# Shaping a Minibinder for a Poly A Polymerase Head Domain Protein

The target is a poly A polymerase head domain-containing protein from *Pseudorhodoferax soli*, possibly a single domain of it. Its site combines exposed strand edges with neighboring helices and loops.

Target sequence: MFRDEIGGSDENGYARLGGKGVHGDPFIDLKLFCHGDSGTPDALFGADFSLDVSHRDFACNSVYYDPINEVLIDPTGRGISDAEKMLLHVVCDPQLRRPASVGQVSLRYFKFLLRGFQPTAATRKAIEERFIPCLSALTDADRLGYIKRQIFGKLAASEHADAKARLEAAVKSCTVTGLWNECFEPICGEMCT

Starting 63-residue binder: MKFPFSGPFFFEVRYTLPNGSTLNFFVYLNFSEPLTKKEFLELIERILERLFDFLDRRFYGRR

Modelled complex:
């Protein structure tokens, strides 16, 4: 349980409790619901679950808990069942989000595939046609940073070769030609050497 | 210090489901008045204790 300490706050709609810059210290991030332009100076915040959901990635990541009434809130109607079935159903409209944010959803898609999730047919189509093209809106450093922190950084060094092979298989399962060689292989090759 | 947020906010919880999958969800908090740091920590501790008992019952059938 947390100590009586608040580490800081961020004008971008969150505050951190604990984690005073020491790696490994426990922390909680407190966040506001997002209603638009997440991750930018023009971000909008509020109390509407439906608007917040529209800025998430997948239904399985769009579940809330009301501690007063002690109930789970599932605005998409499928978030809990999708988590139980390990399904990915994309809930945002890429045309209503910044290209870099859409590109990041594409990286999260592959992260979840490595966890054993599978897309619905509609999600596979949407990811391949509407989200993956926005990977080019992320710099090499942004893609590298995400892959290092969110995929390889959670693994022991002995697991990196297998993780690379699994990521390669997941990326190549897409119908997008050349995606591995253009957006992933140069980055991932360096991490495994 | 008191939290400056007057509107709703949340924190993320990750819970392991019986199939080994992870449910990521957001504990919704809405205060009519700001809390002191001590009051907030005490509230979070109570919420987490009740929350995990609730989740265990909901997904694992424990009592």
């Amino acid at each position: 349980m947390f100590r009586d300490e608040i580490g800081g706050s961020d004008e971008n709609g969150y505050a951190r409790l604990g984690g005073k810059g020491v790696h490994g210290d426990p922390f909680i991030d407190l966040k506001l619901f997002c209603h638009g332009d997440s991750g930018t100076p023009d971000a909008l915040f509020g109390a509407d679950f439906s608007l917040d959901v529209s800025h998430r990635d997948f239904a399985c990541n769009s579940v809330y808990y009301d501690p007063i009434n002690e109930v789970l809130i599932d605005p998409t109607g499928r978030g809990i069942s999708d988590a139980e079935k390990m399904l990915l159903h994309v809930v945002c409209d890429p045309q209503l989000r910044r290209p870099a944010s859409v590109g990041q959803v594409s990286l999260r898609y592959f992260k979840f595939l490595l966890r054993g999730f599978q897309p619905t047919a509609a999600t596979r189509k949407a990811i391949e046609e509407r989200f993956i093209p926005c990977l080019s809106a992320l710099t090499d450093a942004d893609r590298l940073g995400y892959i290092k922190r969110q995929i390889f950084g959670k693994l022991a060094a002995s697991e990196h070769a297998d993780a690379k092979a699994r990521l390669e298989a997941a990326v190549k399962s897409c119908t997008v030609t050349g995606l591995w060689n253009e957006c992933f292989e140069p980055i991932c090759g360096e991490m495994c050497t | 210090m008191k939290f400056p947020f007057s509107g709703p906010f949340f924190f993320e919880v990750r819970y392991t489901l019986p199939n080994g999958s992870t449910l990521n969800f957001f504990v919704y908090l809405n205060f009519s008045e700001p809390l002191t740091k001590k009051e907030f920590l005490e509230l979070i501790e109570r919420i987490l204790e009740r929350l995990f008992d609730f989740l265990d019952r909901r997904f694992y059938g424990r009592r």

Nothing here is measured in a laboratory: both the structures and the binding outcomes are computed. Each variant adds mutations to the current lead, the best binder so far, and is compared with it. Mutations come in threes, so none can be judged alone. Residues belong to the binder unless marked as the target's.

## The strands and their neighbors

Initially, Phe9 touches target Leu30 and Leu32, Phe26 touches target Arg56 and Tyr64, and Arg58 grazes target Ile80 and Glu84. Would the Phe9Gly/Phe26Ala/Arg58Lys variant hurt the binder's grip?

Prediction: No, it should improve it, and this becomes the current lead. Ala26 keeps the backbone hydrogen bonds to target Val63 and Tyr65, while Lys58 reaches target Leu72. Removing the ring at 26 may relieve crowding around target Arg56.

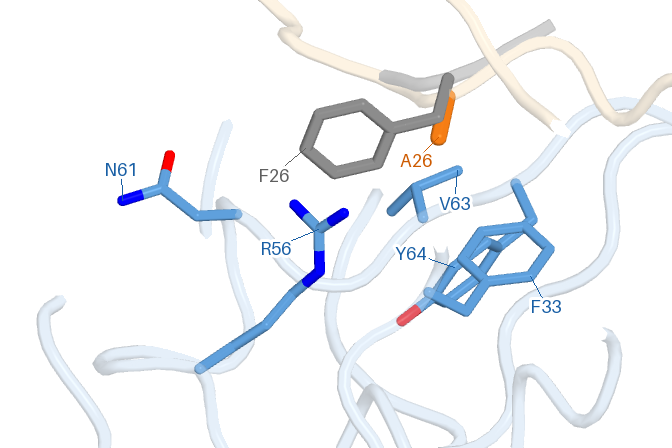
Phe26Ala beside target Arg56 and Tyr64, with the old side chain gray, the new one orange and target residues blue. Here and below, any dashes link polar atoms that lie close in one sampled model; some don't hold up in repeat predictions, and the text doesn't count them.

Glu12 forms salt bridges with target Lys31 and Arg56; on the helix, Leu51 meets target Tyr65 and Leu55 grazes target Leu72. Does binding survive Glu12Asp/Leu51Lys/Leu55Val intact?

Prediction: No, it is expected to weaken greatly. Asp12 keeps both bridges, but Lys51 and Val55 make no lasting contact, suggesting that lost hydrophobic packing is the cost.

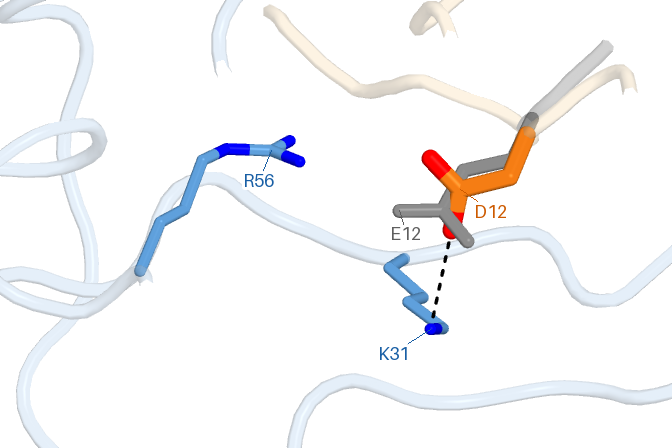
Glu12Asp with target Lys31 and Arg56.

Phe10 lies against target Lys31, Leu32 and Phe33, Phe25 against target Val63, Tyr65 and Leu72, and Lys58 against that same leucine. Does Phe10Tyr/Phe25Lys/Lys58Arg leave binding better or worse?

Prediction: Far worse in the model, although Tyr10 hydrogen-bonds to target Arg56 and Arg58 pairs with target Glu84. Lys25 loses target Tyr65 and brings charge into a hydrophobic patch, probably outweighing those gains.

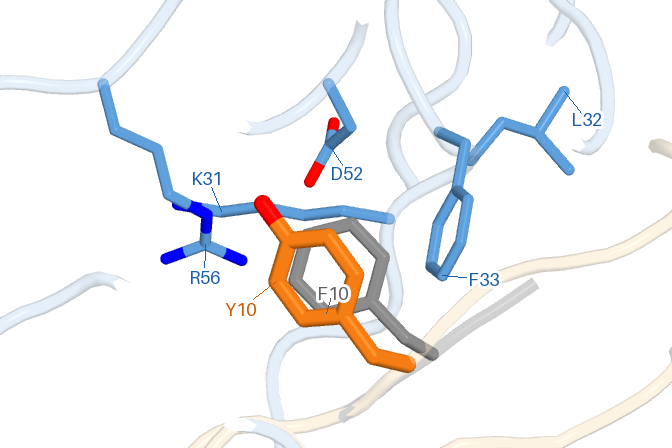
Phe10Tyr with target Lys31, Phe33 and Arg56.

Phe11 touches target Ile28, Tyr28's ring touches target Phe33, and Leu41 touches target Leu17. Would Phe11Leu/Tyr28Phe/Leu41Met hurt the grip?

Prediction: Yes, it should weaken binding. Leu11 keeps its partner, Phe28 gains neighbors including target Phe49 and Tyr64, and Met41 only brushes target Leu17. These mixed changes do not clearly explain the loss.

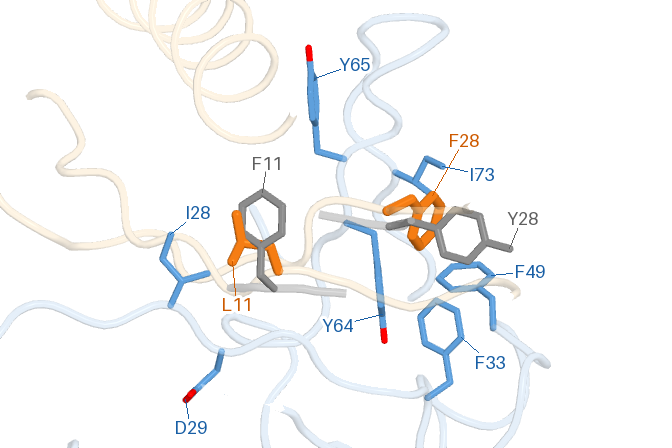
Tyr28Phe and Phe11Leu with target Ile28, Phe33, Phe49 and Tyr64.

## The helix face and nearby charges

Phe5 rests on target Leu30, Glu12 holds its salt bridges, and the helix's Phe54 covers target Tyr65 and Leu72. Does binding survive Phe5Val/Glu12Gln/Phe54Tyr intact?

Prediction: No, modelled binding drops sharply. Val5 loses contact, Gln12 trades salt bridges for hydrogen bonds, and Tyr54 leaves target Tyr65. Reduced packing and charge pairing may both contribute.

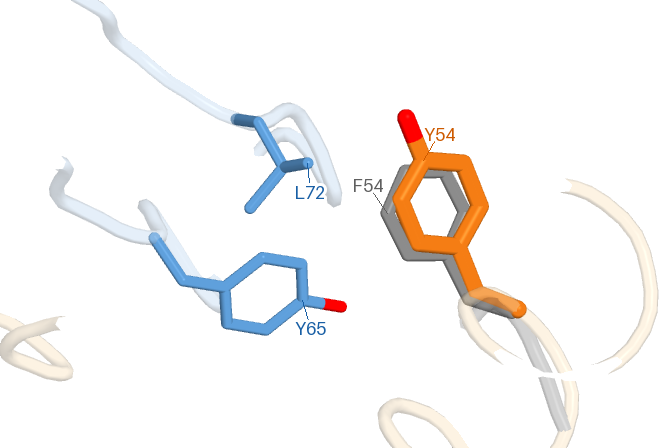
Phe54Tyr near target Tyr65 and Leu72, with the old binder overlaid on the new pose.

Phe10 and Glu12 flank target Lys31, while Phe54 sits on target Tyr65 and Leu72. Is binding better or worse with Phe10Ile/Glu12Gln/Phe54Arg?

Prediction: Far worse, as computed. Ile10 keeps its backbone bond, but Gln12 scarcely reaches the target. Arg54 hydrogen-bonds to the backbone of target Glu70, probably a poor substitute for covering a hydrophobic surface.

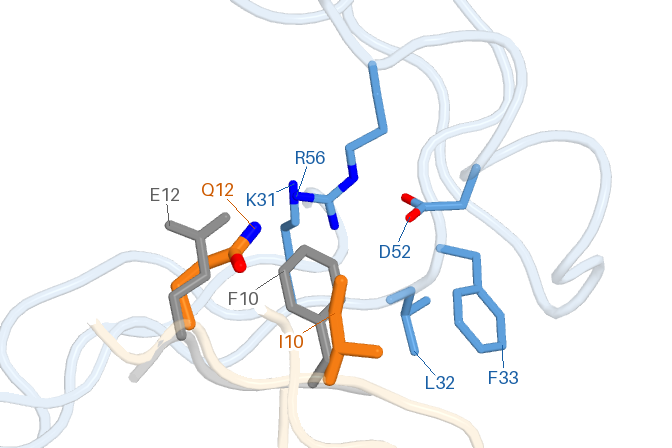
Phe10Ile and Glu12Gln with target Lys31, Phe33 and Arg56.

Ala26 touches target Tyr64, Ile44 touches target Ile28, and Arg50 forms a salt bridge with target Glu70. Would Ala26Ser/Ile44Leu/Arg50Met hurt the grip?

Prediction: Yes, it should weaken binding greatly. Leu44 keeps its contact, but Met50 cannot pair charges. Ser26 hydrogen-bonds to target Arg56, which loses its bridge to Glu12. The two missing bridges are a plausible cause.

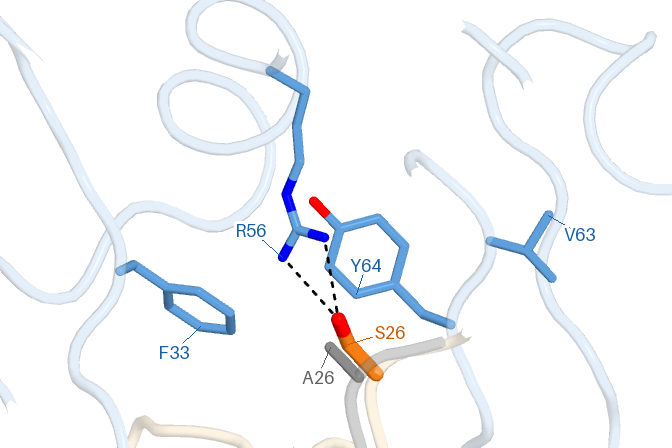
Ala26Ser with target Arg56, Val63 and Tyr64.

Val27 contacts target Tyr65 and Pro67, Leu41 meets target Leu17, and Lys58 meets target Leu72. Does binding survive Val27Ile/Leu41Glu/Lys58Arg intact?

Prediction: No, a large loss is expected. Ile27 keeps both partners, but Glu41 shifts to target Phe2 and Arg58 to target Glu84. Phe59 also leaves target Leu72, so poorer coverage of the target's leucines may be responsible.

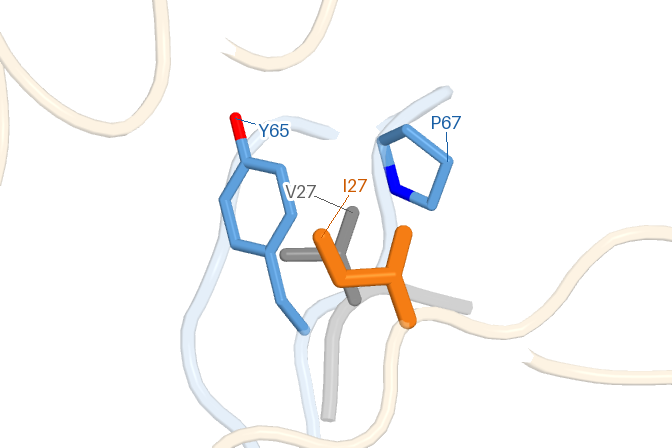
Val27Ile with target Tyr65 and Pro67.

## The N-terminus and second strand

Met1 lies on target Ala15 and Leu30 through Leu32, binder Leu17 on target Ala83 and Glu84, and Leu41 on target Leu17. Does Met1Val/Leu17Phe/Leu41Gln leave binding better or worse?

Prediction: Neither; modelled binding looks about equal, and the current lead stays. Val1 disengages, Phe17 keeps both partners, and Gln41 moves to target Met1. The old contacts at 1 and 41 seem dispensable, or are offset by gains elsewhere.

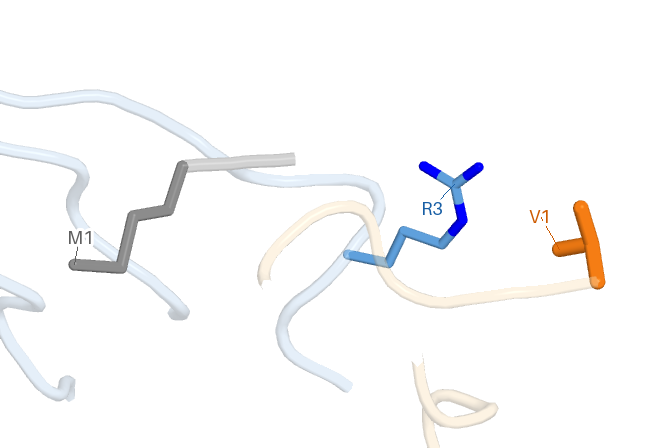
Met1Val near target Arg3, with the old binder overlaid on the new pose.

Ala26 adjoins target Tyr64, Asn30 has no stable partner, and Leu41 meets target Leu17. Would Ala26Phe/Asn30Asp/Leu41Glu hurt the grip?

Prediction: Yes, it should weaken binding. Asp30 grazes target Ile68 and Glu41 disengages. Phe26 again presses on target Arg56 while Glu12 loses both bridges, suggesting that the ring disturbs this charged cluster.

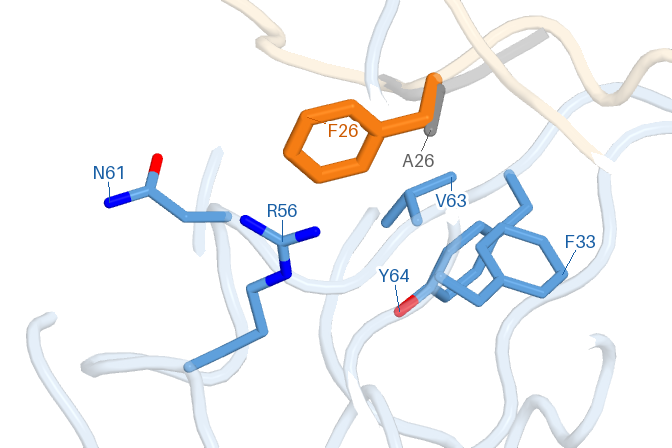
Ala26Phe with target Arg56 and Tyr64.

Val27 touches target Tyr65 and Pro67, Tyr28 touches target Phe33, and Leu29 brushes target Leu30. Does binding survive Val27Leu/Tyr28Leu/Leu29Trp intact?

Prediction: No, it is expected to weaken. Leu28 gains neighbors, but Leu27 keeps only target Pro67 and Trp29 finds no partner. Glu12's bridge to target Arg56 also disappears, which may contribute.

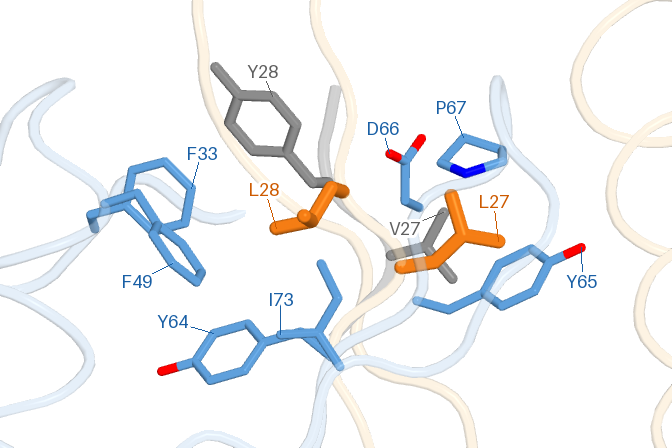
Tyr28Leu and Val27Leu with target Phe33, Phe49, Tyr65 and Pro67.

## The helix, loops and strand ends

Phe3 touches target Leu17, Ile47 touches target Pro67, and Phe54 spans target Tyr65 and Leu72. Is binding better or worse with Phe3Met/Ile47Leu/Phe54His?

Prediction: Far worse in the model. Met3 and Leu47 keep their partners, but His54 loses target Leu72. Its smaller, more polar ring probably suits this hydrophobic patch poorly.

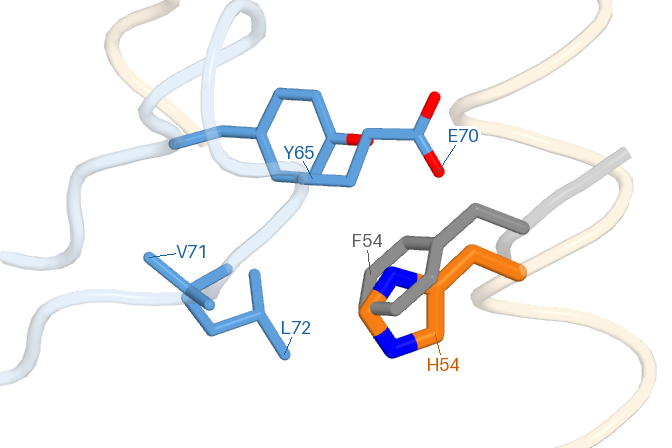
Phe54His with target Tyr65 and Leu72.

Ala26 meets target Tyr64, Leu29 grazes target Leu30, and Phe59 covers target Leu72 and Ile80. Would Ala26Leu/Leu29Phe/Phe59Thr hurt the grip?

Prediction: Yes, it should weaken binding greatly. Leu26 reaches target Arg56, Phe29 only brushes target Lys31, and Thr59 loses contact. Crowding at 26 and lost aromatic packing at 59 are both plausible causes.

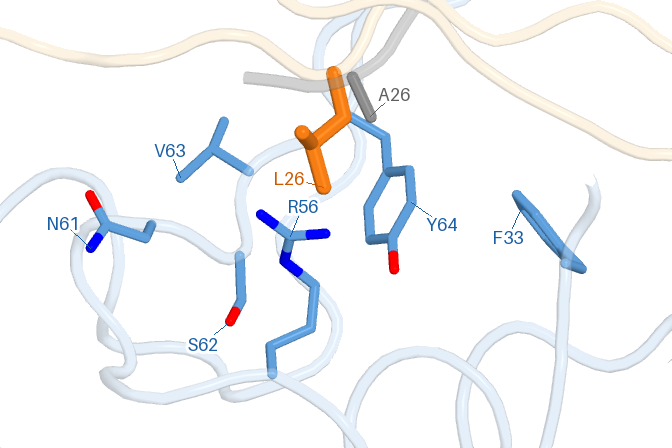
Ala26Leu with target Arg56, Ser62, Val63 and Tyr64.

Phe3 rests on target Leu17, Pro4 has no stable partner, and Asn24 skims target Cys60, Asn61 and Val63. Does binding survive Phe3Ile/Pro4Ser/Asn24Pro intact?

Prediction: Yes, and it should improve, making this the current lead. Ile3 keeps target Leu17, Ser4 stays free, and Pro24 settles against target Asn61. Nearby, Asn19 gains target Ala83 and Met86, and Ser21 gains target Phe117. Proline may stiffen this stretch in a shape that fits.

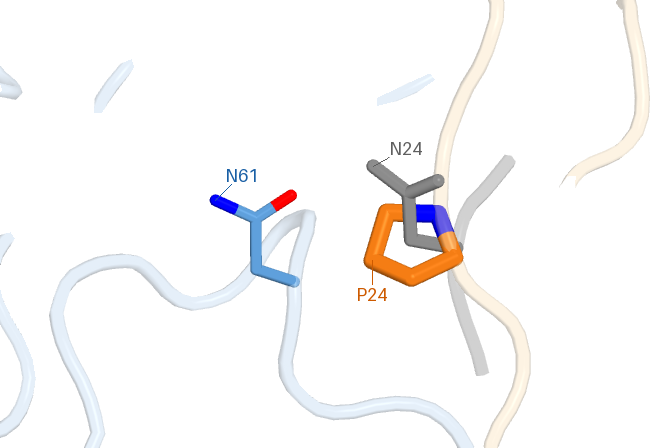
Asn24Pro with target Asn61.

Binder Leu17 now touches target Ala83, Val27 touches target Pro67, and Arg50 pairs with target Glu70. Does Leu17Val/Val27Trp/Arg50His leave binding better or worse?

Prediction: Far worse, as computed. The binder cannot be placed reliably, so its new contacts are unknown. Tryptophan's bulk or a lost salt bridge could be responsible.

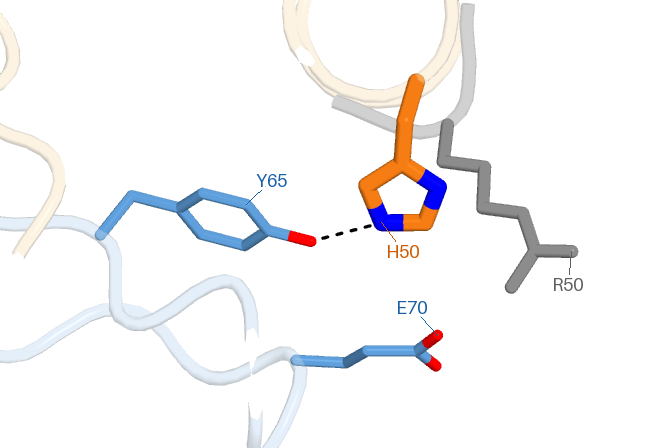
Arg50His with target Tyr65 and Glu70.

## The whole interface

The best design carries Phe9Gly/Phe26Ala/Arg58Lys and Phe3Ile/Pro4Ser/Asn24Pro, and is predicted to bind far better than the start.

Final sequence: MKISFSGPGFFEVRYTLPNGSTLPFAVYLNFSEPLTKKEFLELIERILERLFDFLDRKFYGRR

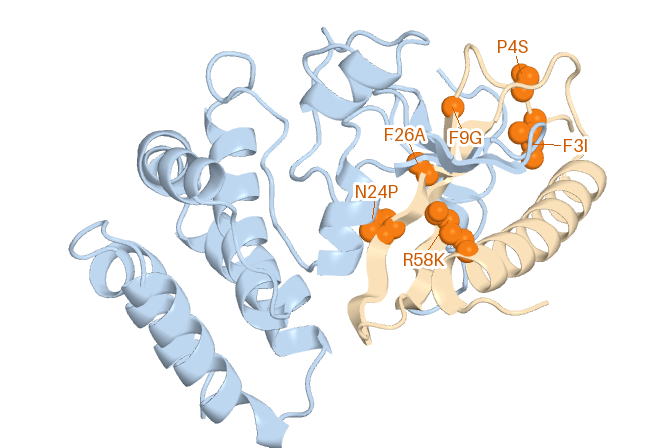
The final complex, with the target pale blue, the binder pale orange and side chains that differ from the start as orange spheres.

The predictions favor a binder that pairs with two target strands through its backbone: position 10 with target Lys31, and positions 26 and 28 along target Val63 to Tyr65. They favor a small alanine at 26, an acid at 12 facing target Arg56, and, more tentatively, proline at 24.

Over target Tyr65, Leu72 and Ile80, they favor hydrophobic cover from Phe25, Leu51, Phe54, Leu55 and Phe59, bordered by Lys58 and by Arg50 paired with target Glu70. The N-terminus and position 41 appear more tolerant. The predictions argue against polar replacements within the hydrophobic cover, larger side chains at 26, and giving up packing to gain a hydrogen bond or salt bridge.